The target is an effector-associated domain-containing protein from Anaerolineae: MSQPAYHIRAIRKLLTAAFETDEGLRQFCTDFPELRPVTERFSSGMGKDQMIQRLIEYCESKVLTMRLLELVEEDNPAAYAKFETEIFGKTPAKPSLPSVNPNVVGDENEFLQKLITEKTRYLQTLQLQAAKFGISVPVHIAIEIEDLEKEIANLKQQLAEKR

The starting design is a 69-residue minibinder: NPPSESDLMLYMMLKYQAREAMKRASPEERRRLEEFLRRARRVDRREVDRLIEEFLRIMREFRRERARQ

Modelled complex:
Amino acid sequence: MSQPAYHIRAIRKLLTAAFETDEGLRQFCTDFPELRPVTERFSSGMGKDQMIQRLIEYCESKVLTMRLLELVEEDNPAAYAKFETEIFGKTPAKPSLPSVNPNVVGDENEFLQKLITEKTRYLQTLQLQAAKFGISVPVHIAIEIEDLEKEIANLKQQLAEKR
Amino acid sequence: NPPSESDLMLYMMLKYQAREAMKRASPEERRRLEEFLRRARRVDRREVDRLIEEFLRIMREFRRERARQ
């Protein structure tokens, strides 16, 4: 398994730091319509850590994790900044600094390749979902597949032109 | 129509990369990247491909400028 696009453990740390109380977390989820349904999964007496786990599970299952991060960044930019590198950064098993060689095009190429990789993974996920429907693919899935294919092709062309 | 999660993923990754670039940037380059991020916040996330192209153009300009100094 290649590295994930983002690290759930880091998101858990962010949410723990961003919300001091379970009441604050509940209010946050209530304030944003995309997140409000998760409050139906908060039982009486549920602690903040359990609520955070339910929020993460909800967002992963509904494909809202990037929207969640966007909302958390707006609500608490200081906390978000503290964890952003851990959320999106590489696992440091073989750390190497970004190249300081001024002739290296690799930072742009690495960025483009990472984007292509992540969009391709998401495309593959949608293609698997579409295959389950056979000839009756829902229109919104078909549109998203087409849009992703165009986005990936554009990124690949940009990468090829850099060479 | 709302932006797709793929658009949001690219947007969040773009912001991360711009902020990483600011860590190594000169004060002028940092101001340019901060301005880019301010404009990006106001852009429809469905237009993320245009933001990526602009970011990459900005980074090429920085490398060109550094090579001339």

The site is largely helical. The binder's first helix lies across a hydrophobic surface that includes the target's Met66, Phe88, Phe111 and Leu115, bordered by charged residues such as Glu73, Glu84 and Lys119. Its third helix sits near the target's Glu108 and Phe111. All structures here are modeled, so every effect on binding should be read as a prediction. Each step mutates the binder and is compared with the parent sequence, the best design up to that point.

Tyrosine in place of Glu53 is computed to be neutral. The glutamate only grazes the target's Gln158, and the ring reaches toward Glu151 and Asn154 without settling against them. The parent sequence stays.

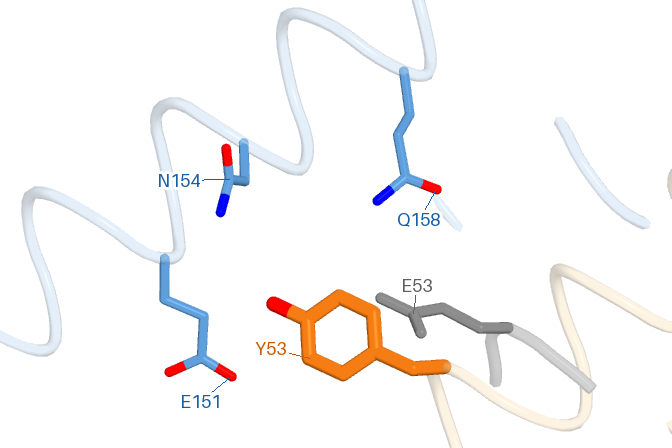
Tyrosine in place of Glu53 near the target's Glu151, Asn154 and Gln158, with the old side chain gray, the new one orange and target residues blue. Each close-up shows one of several predicted models, with close polar atoms joined by dashes; the text follows the consensus of the predictions, so the two can differ.

Tyrosine in place of Arg19 brings a large predicted loss, and no reliable pose emerges. The arginine forms salt bridges with the target's Glu73 and Glu84. A neutral ring cannot replace that charge pairing, which probably helps locate the first helix.

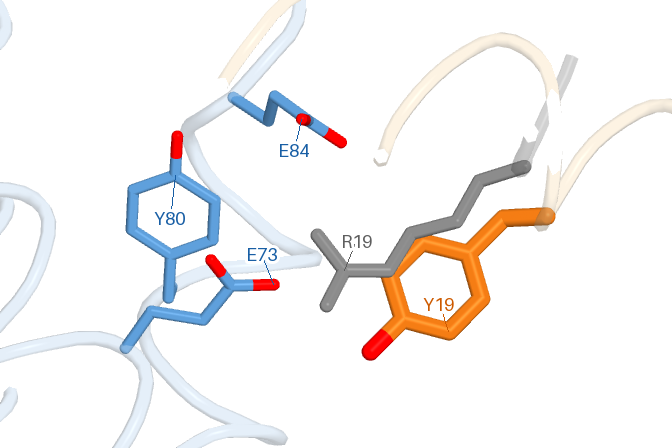
Tyrosine in place of Arg19, with the target's Glu73, Tyr80 and Glu84.

With phenylalanine in place of Leu56, the design is more likely to bind, by the model. The ring keeps the leucine's contacts with the target's Glu108 and Phe111 and extends to Asp107. Its broader face plausibly covers this surface better, although the binder's Arg45 loses a salt bridge to the target's Glu70. This variant becomes the parent sequence.

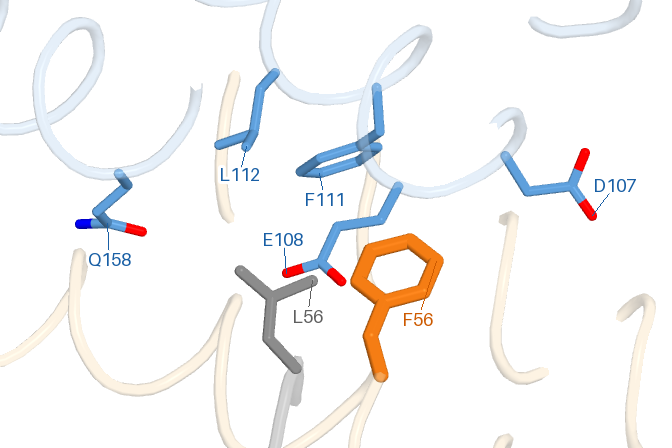
Phenylalanine in place of Leu56, beside the target's Asp107, Glu108 and Phe111.

Lysine in place of Gln17 makes little predicted difference and is not kept. Glutamine rests against the target's Phe111, whereas lysine scarcely reaches it, suggesting that this contact contributes little.

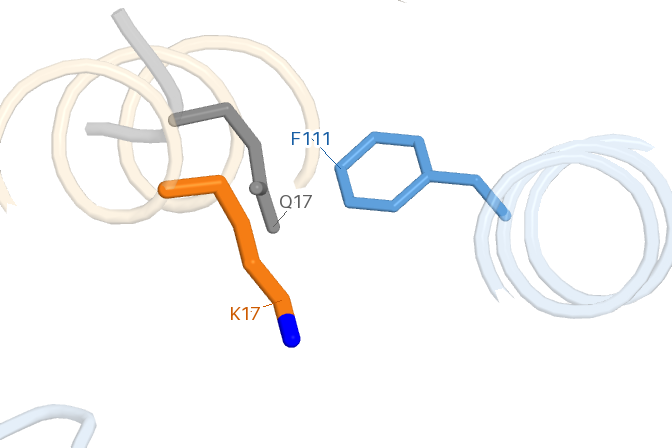
Lysine in place of Gln17, near the target's Phe111.

Arginine in place of Tyr16, valine in place of Ala18 and aspartate in place of Glu53 are together computed to be strongly unfavorable. The pose shifts, and the arginine retains the tyrosine's contacts with the target's Glu84 and Phe88 but not Thr85 and Gly89. Positions 18 and 53 are hardly engaged, so the lost ring is the likeliest cause, though it is not tested alone.

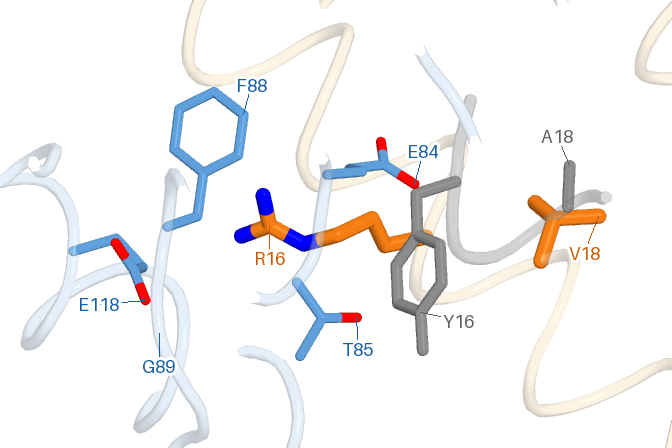
Arginine in place of Tyr16 and valine in place of Ala18, with the target's Glu84, Thr85, Phe88 and Gly89.

Glutamine in place of Glu5 yields a predicted gain and enters the parent sequence. The glutamate hydrogen-bonds to the target's backbone from Thr65 to Arg67; the glutamine gives up those bonds and keeps only its packing against Val63 and Tyr122. The contacts do not explain the gain, though a neutral amide may cost less to shield from water.

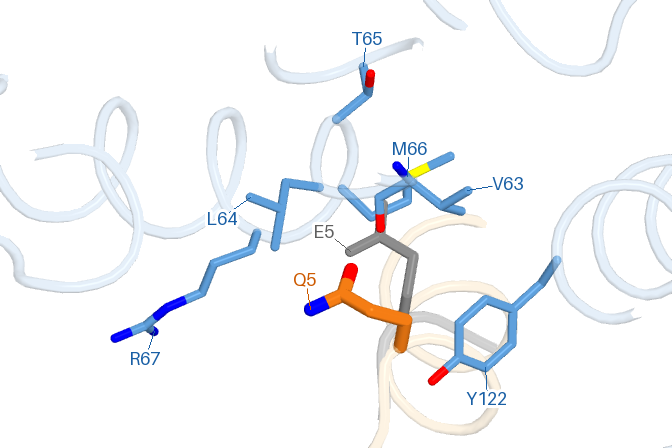
Glutamine in place of Glu5, with the target's Val63 through Arg67 and Tyr122.

Serine in place of Met13 makes the design far less likely to bind, by the model. Methionine lies against the target's Phe111, Lys114 and Leu115, and a short polar side chain presumably leaves that space unfilled. The binder shifts, losing the hydrogen bonds from its Ser6 to the target's Lys119.

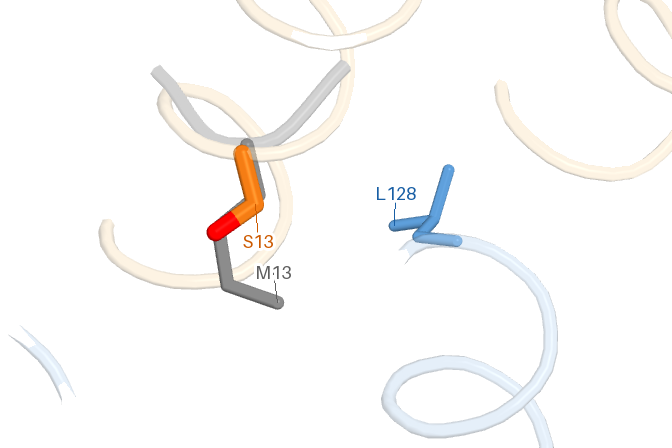
Serine in place of Met13 near the target's Leu128, with the parent laid onto the variant's pose.

Leucine in place of Met13 leaves the prediction about level, and methionine stays. Leucine preserves contact with the target's Phe111 and Leu115 and trades Lys114 for Met66 and Phe88. Read alongside serine, this suggests a need for hydrophobic bulk more than for one exact shape.

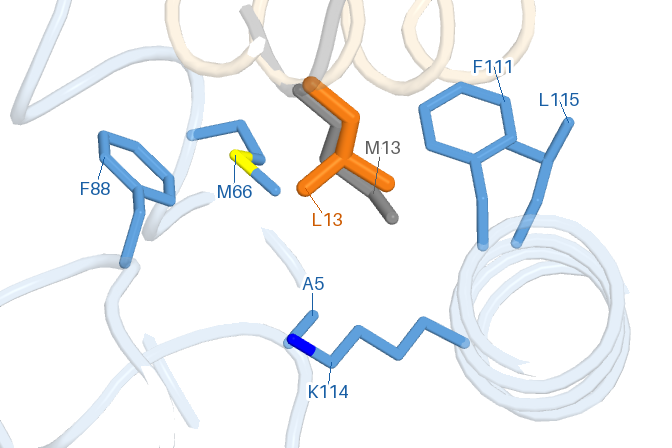
Leucine in place of Met13, among the target's Met66, Phe88, Phe111 and Leu115.

Combining asparagine in place of Met12, phenylalanine in place of Tyr16 and proline in place of Arg60 gives a large predicted loss, with no dependable pose. In the parent, the binder's Met12 nestles among the target's Met66, Leu69, Glu70 and Tyr80, and its Arg60 pairs with the target's Glu108. A polar amide in that pocket, a missing hydroxyl at 16 or a helix-breaking proline could each contribute.

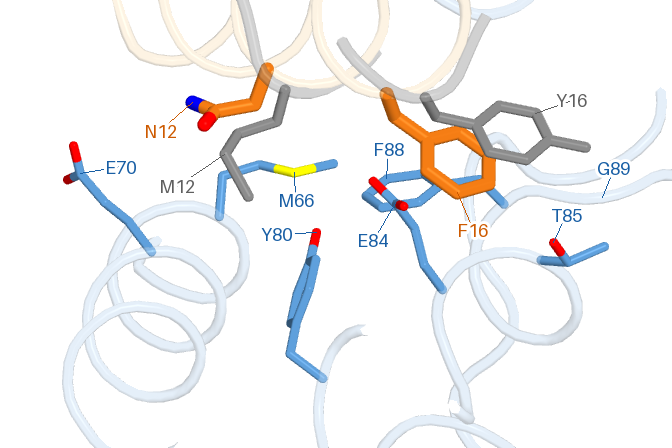
Asparagine in place of Met12 and phenylalanine in place of Tyr16, laid onto the parent's pose near the target's Met66, Tyr80 and Phe88.

Tyrosine in place of Leu8 is computed to be neither favorable nor unfavorable, so the parent is retained. It adds a hydrogen bond to the target's Arg67 and still lies against Glu70, but gives up Met66, apparently an even exchange.

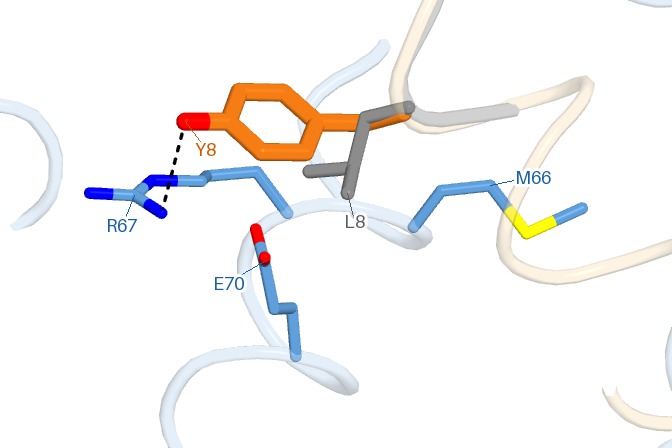
Tyrosine in place of Leu8, beside the target's Met66, Arg67 and Glu70.

Lysine in place of Met9 is computed to be highly unfavorable. It forms a salt bridge with the target's Glu118 but loses the methionine's packing against Lys119 and Tyr122, and the binder's Ser6 no longer hydrogen-bonds to that lysine. The new ion pair seems poor compensation for putting a charge where nonpolar packing was.

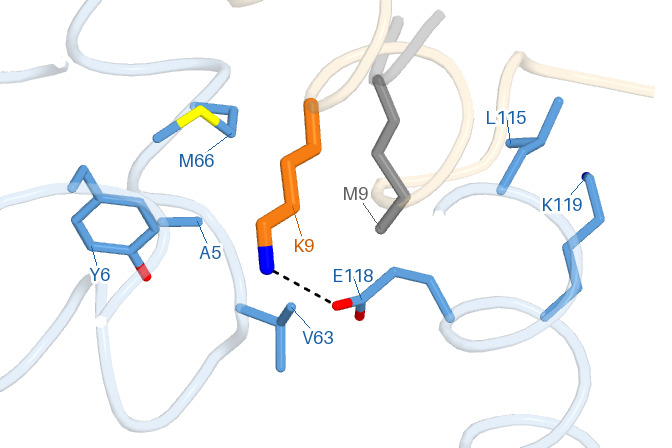
Lysine in place of Met9, with the target's Met66, Glu118 and Lys119.

For tryptophan in place of Leu8, the predicted loss is large. The indole touches the target's Met66 and Arg67 but not Glu70, and farther along the helix the binder's Met13 and Leu14 lose the target's Leu115 and Phe111, respectively. Since tyrosine is tolerated, the larger fused ring may disturb how the helix sits.

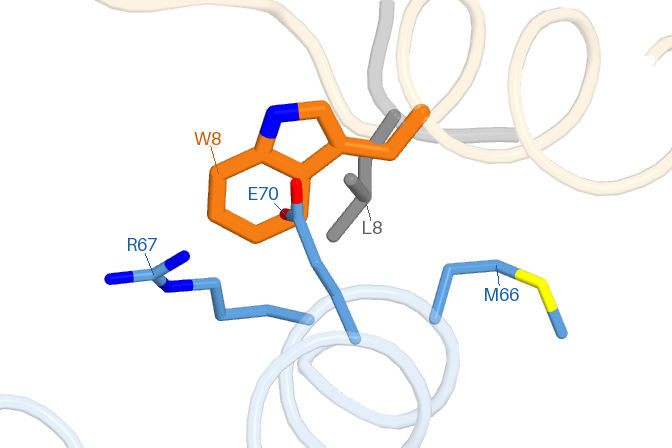
Tryptophan in place of Leu8, beside the target's Met66, Arg67 and Glu70.

Tryptophan in place of Met12 leaves the design much less likely to bind, by the model, and without a credible pose. The pocket lined by the target's Met66, Leu69 and Tyr80 accepts a slender, flexible chain and probably lacks room for a rigid indole.

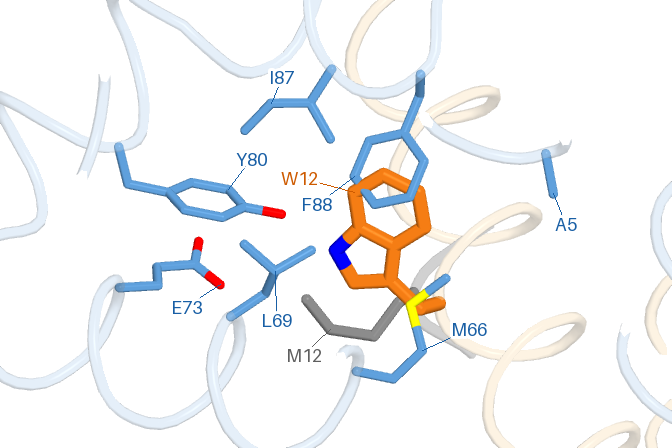
Tryptophan in place of Met12, laid onto the parent's pose among the target's Met66, Leu69, Tyr80 and Phe88.

Glycine in place of Ser6, aspartate in place of Leu8 and lysine in place of Glu20 jointly produce a large predicted loss. Glycine forfeits hydrogen bonds to the target's Lys119 and Glu151, aspartate keeps only Met66 from the leucine's contacts, and lysine drops the hydrogen bond to Thr85. The pose shifts, and no one mutation can be singled out.

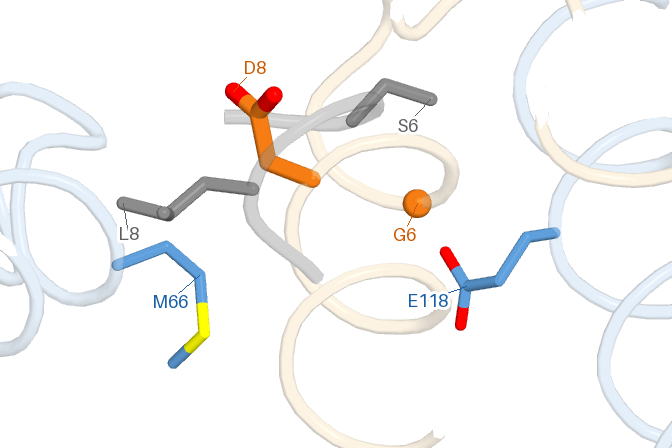
Glycine in place of Ser6 and aspartate in place of Leu8 near the target's Met66 and Glu118, with the parent laid onto the variant's pose.

Phenylalanine in place of Leu10, asparagine in place of Phe56 and methionine in place of Arg63 are computed to be very unfavorable as a set. The binder adopts a different pose, with position 10 at the target's Lys132 and position 56 at Phe133. Both have left the target's Phe111, and the salt bridge from position 63 to Asp107 is gone, so several supports may fail at once.

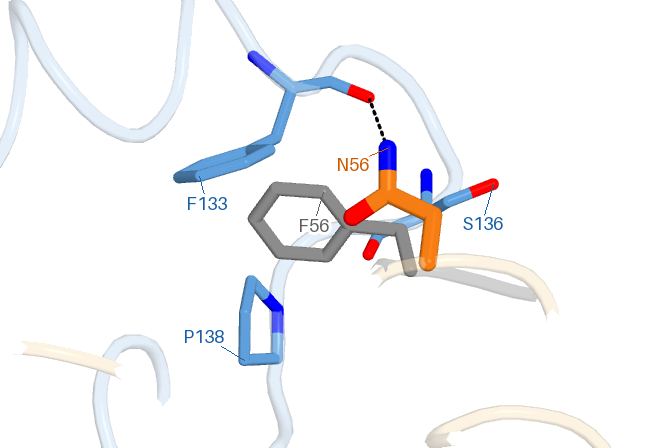
Asparagine in place of Phe56 near the target's Phe133, Ser136 and Pro138, with the parent laid onto the variant's pose.

Glutamine in place of Met59 is computed to be favorable and is carried forward. Methionine has no lasting contact with the target, and glutamine merely brushes its Val105. The contacts offer no explanation, although a polar side chain may suit an exposed position better.

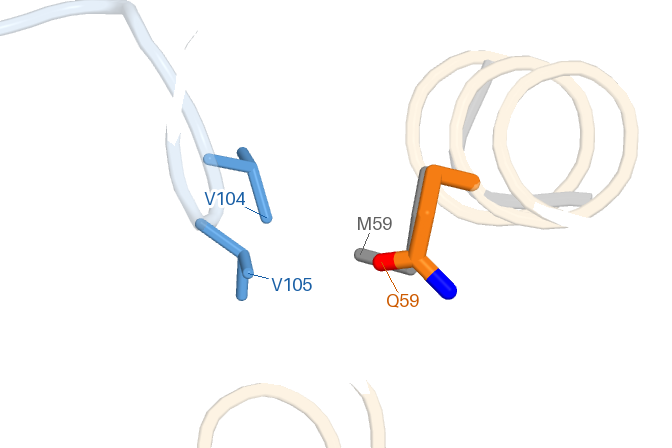
Glutamine in place of Met59, near the target's Val104 and Val105.

With tyrosine in place of Leu8, tyrosine in place of Gln17 and glutamate in place of Arg63, the design is far less likely to bind, by the model. The tyrosines keep their predecessors' partners, and the glutamate adds a hydrogen bond to the backbone of the target's Val104. The binder's Ser6, however, loses its backbone hydrogen bond to the target's Lys119 and its contact with Tyr122. These changes hardly account for so large a loss.

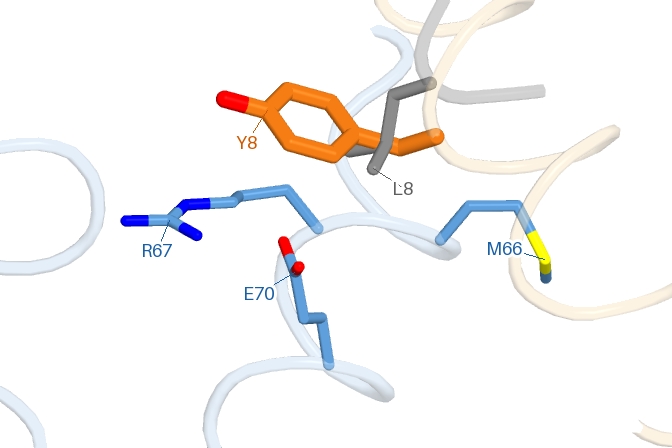
Tyrosine in place of Leu8, with the target's Met66, Arg67 and Glu70.

Arginine in place of Tyr16, tyrosine in place of Gln17 and glutamate in place of Arg63 amount to a predicted loss. Arginine still touches the target's Glu84 and Phe88, but the pose shifts: position 17 moves from the target's Phe111 to Thr91 and Pro92, and position 63 from Val104 to Leu97. The individual effects cannot be separated.

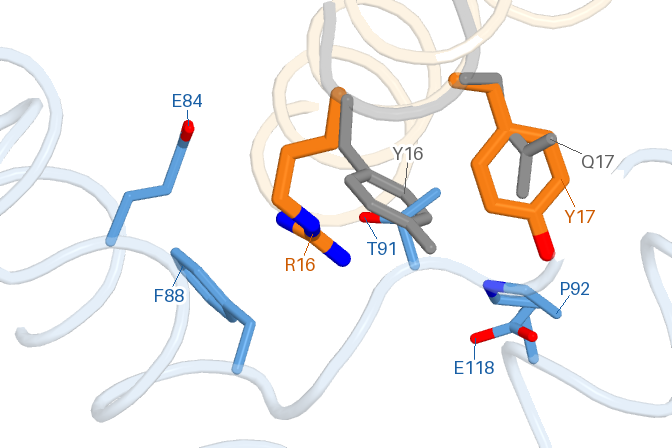
Arginine in place of Tyr16 and tyrosine in place of Gln17 near the target's Glu84, Phe88, Thr91 and Pro92, with the parent laid onto the variant's pose.

Tyrosine in place of Leu8, asparagine in place of Leu10 and glutamate in place of Arg63 deliver a predicted gain, and all are kept. Asparagine exchanges packing against the target's Phe111 and Leu115 for a hydrogen bond to Lys119. The tyrosine covers the target's Met66, Arg67 and Glu70, and the glutamate bonds to the backbone of Val104. Those two mutations also occur in the unfavorable trio with tyrosine at 17, so the difference lies in gaining Asn10, retaining Gln17, or both.

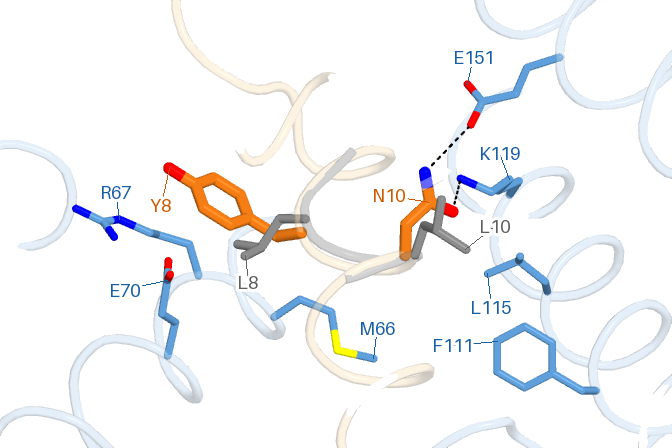
Tyrosine in place of Leu8 and asparagine in place of Leu10, with the target's Met66, Arg67, Glu70, Phe111, Leu115 and Lys119.

This is the best design overall, with a confidently modeled interface, and it is predicted to be far more likely to bind than the start: NPPSQSDYMNYMMLKYQAREAMKRASPEERRRLEEFLRRARRVDRREVDRLIEEFFRIQREFERERARQ

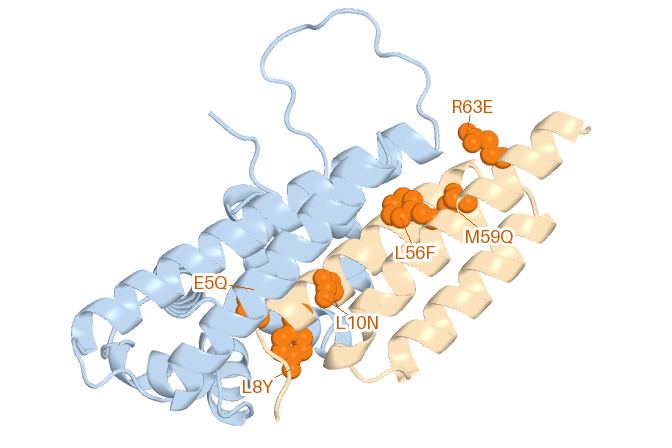
The final complex, with the target pale blue, the binder pale orange and side chains that differ from the start as orange spheres.

The predictions favor a first helix with a nonpolar center: methionine at binder positions 9 and 12, and methionine or leucine at 13, against the target surface running from Met66 and Tyr80 to Phe111 and Tyr122. Position 8 accepts leucine or tyrosine, and every variant lacking Tyr16, which meets the target's Phe88, fares worse. Around this center, the binder's Arg19 pairs with the target's Glu73 and Glu84, and its Ser6 and Asn10 hydrogen-bond to the target's Lys119. On the third helix, phenylalanine at 56 is preferred against the target's Phe111. Glutamine is favored at 5 and 59, while Asn10 and Glu63 have support only in combination.

The predictions argue against tryptophan at 8 or 12, lysine at 9, a small polar residue at 13 and an aromatic ring replacing the charge at 19. Arginine at 16 and tyrosine at 17 are also suspect, though both appear only alongside other mutations.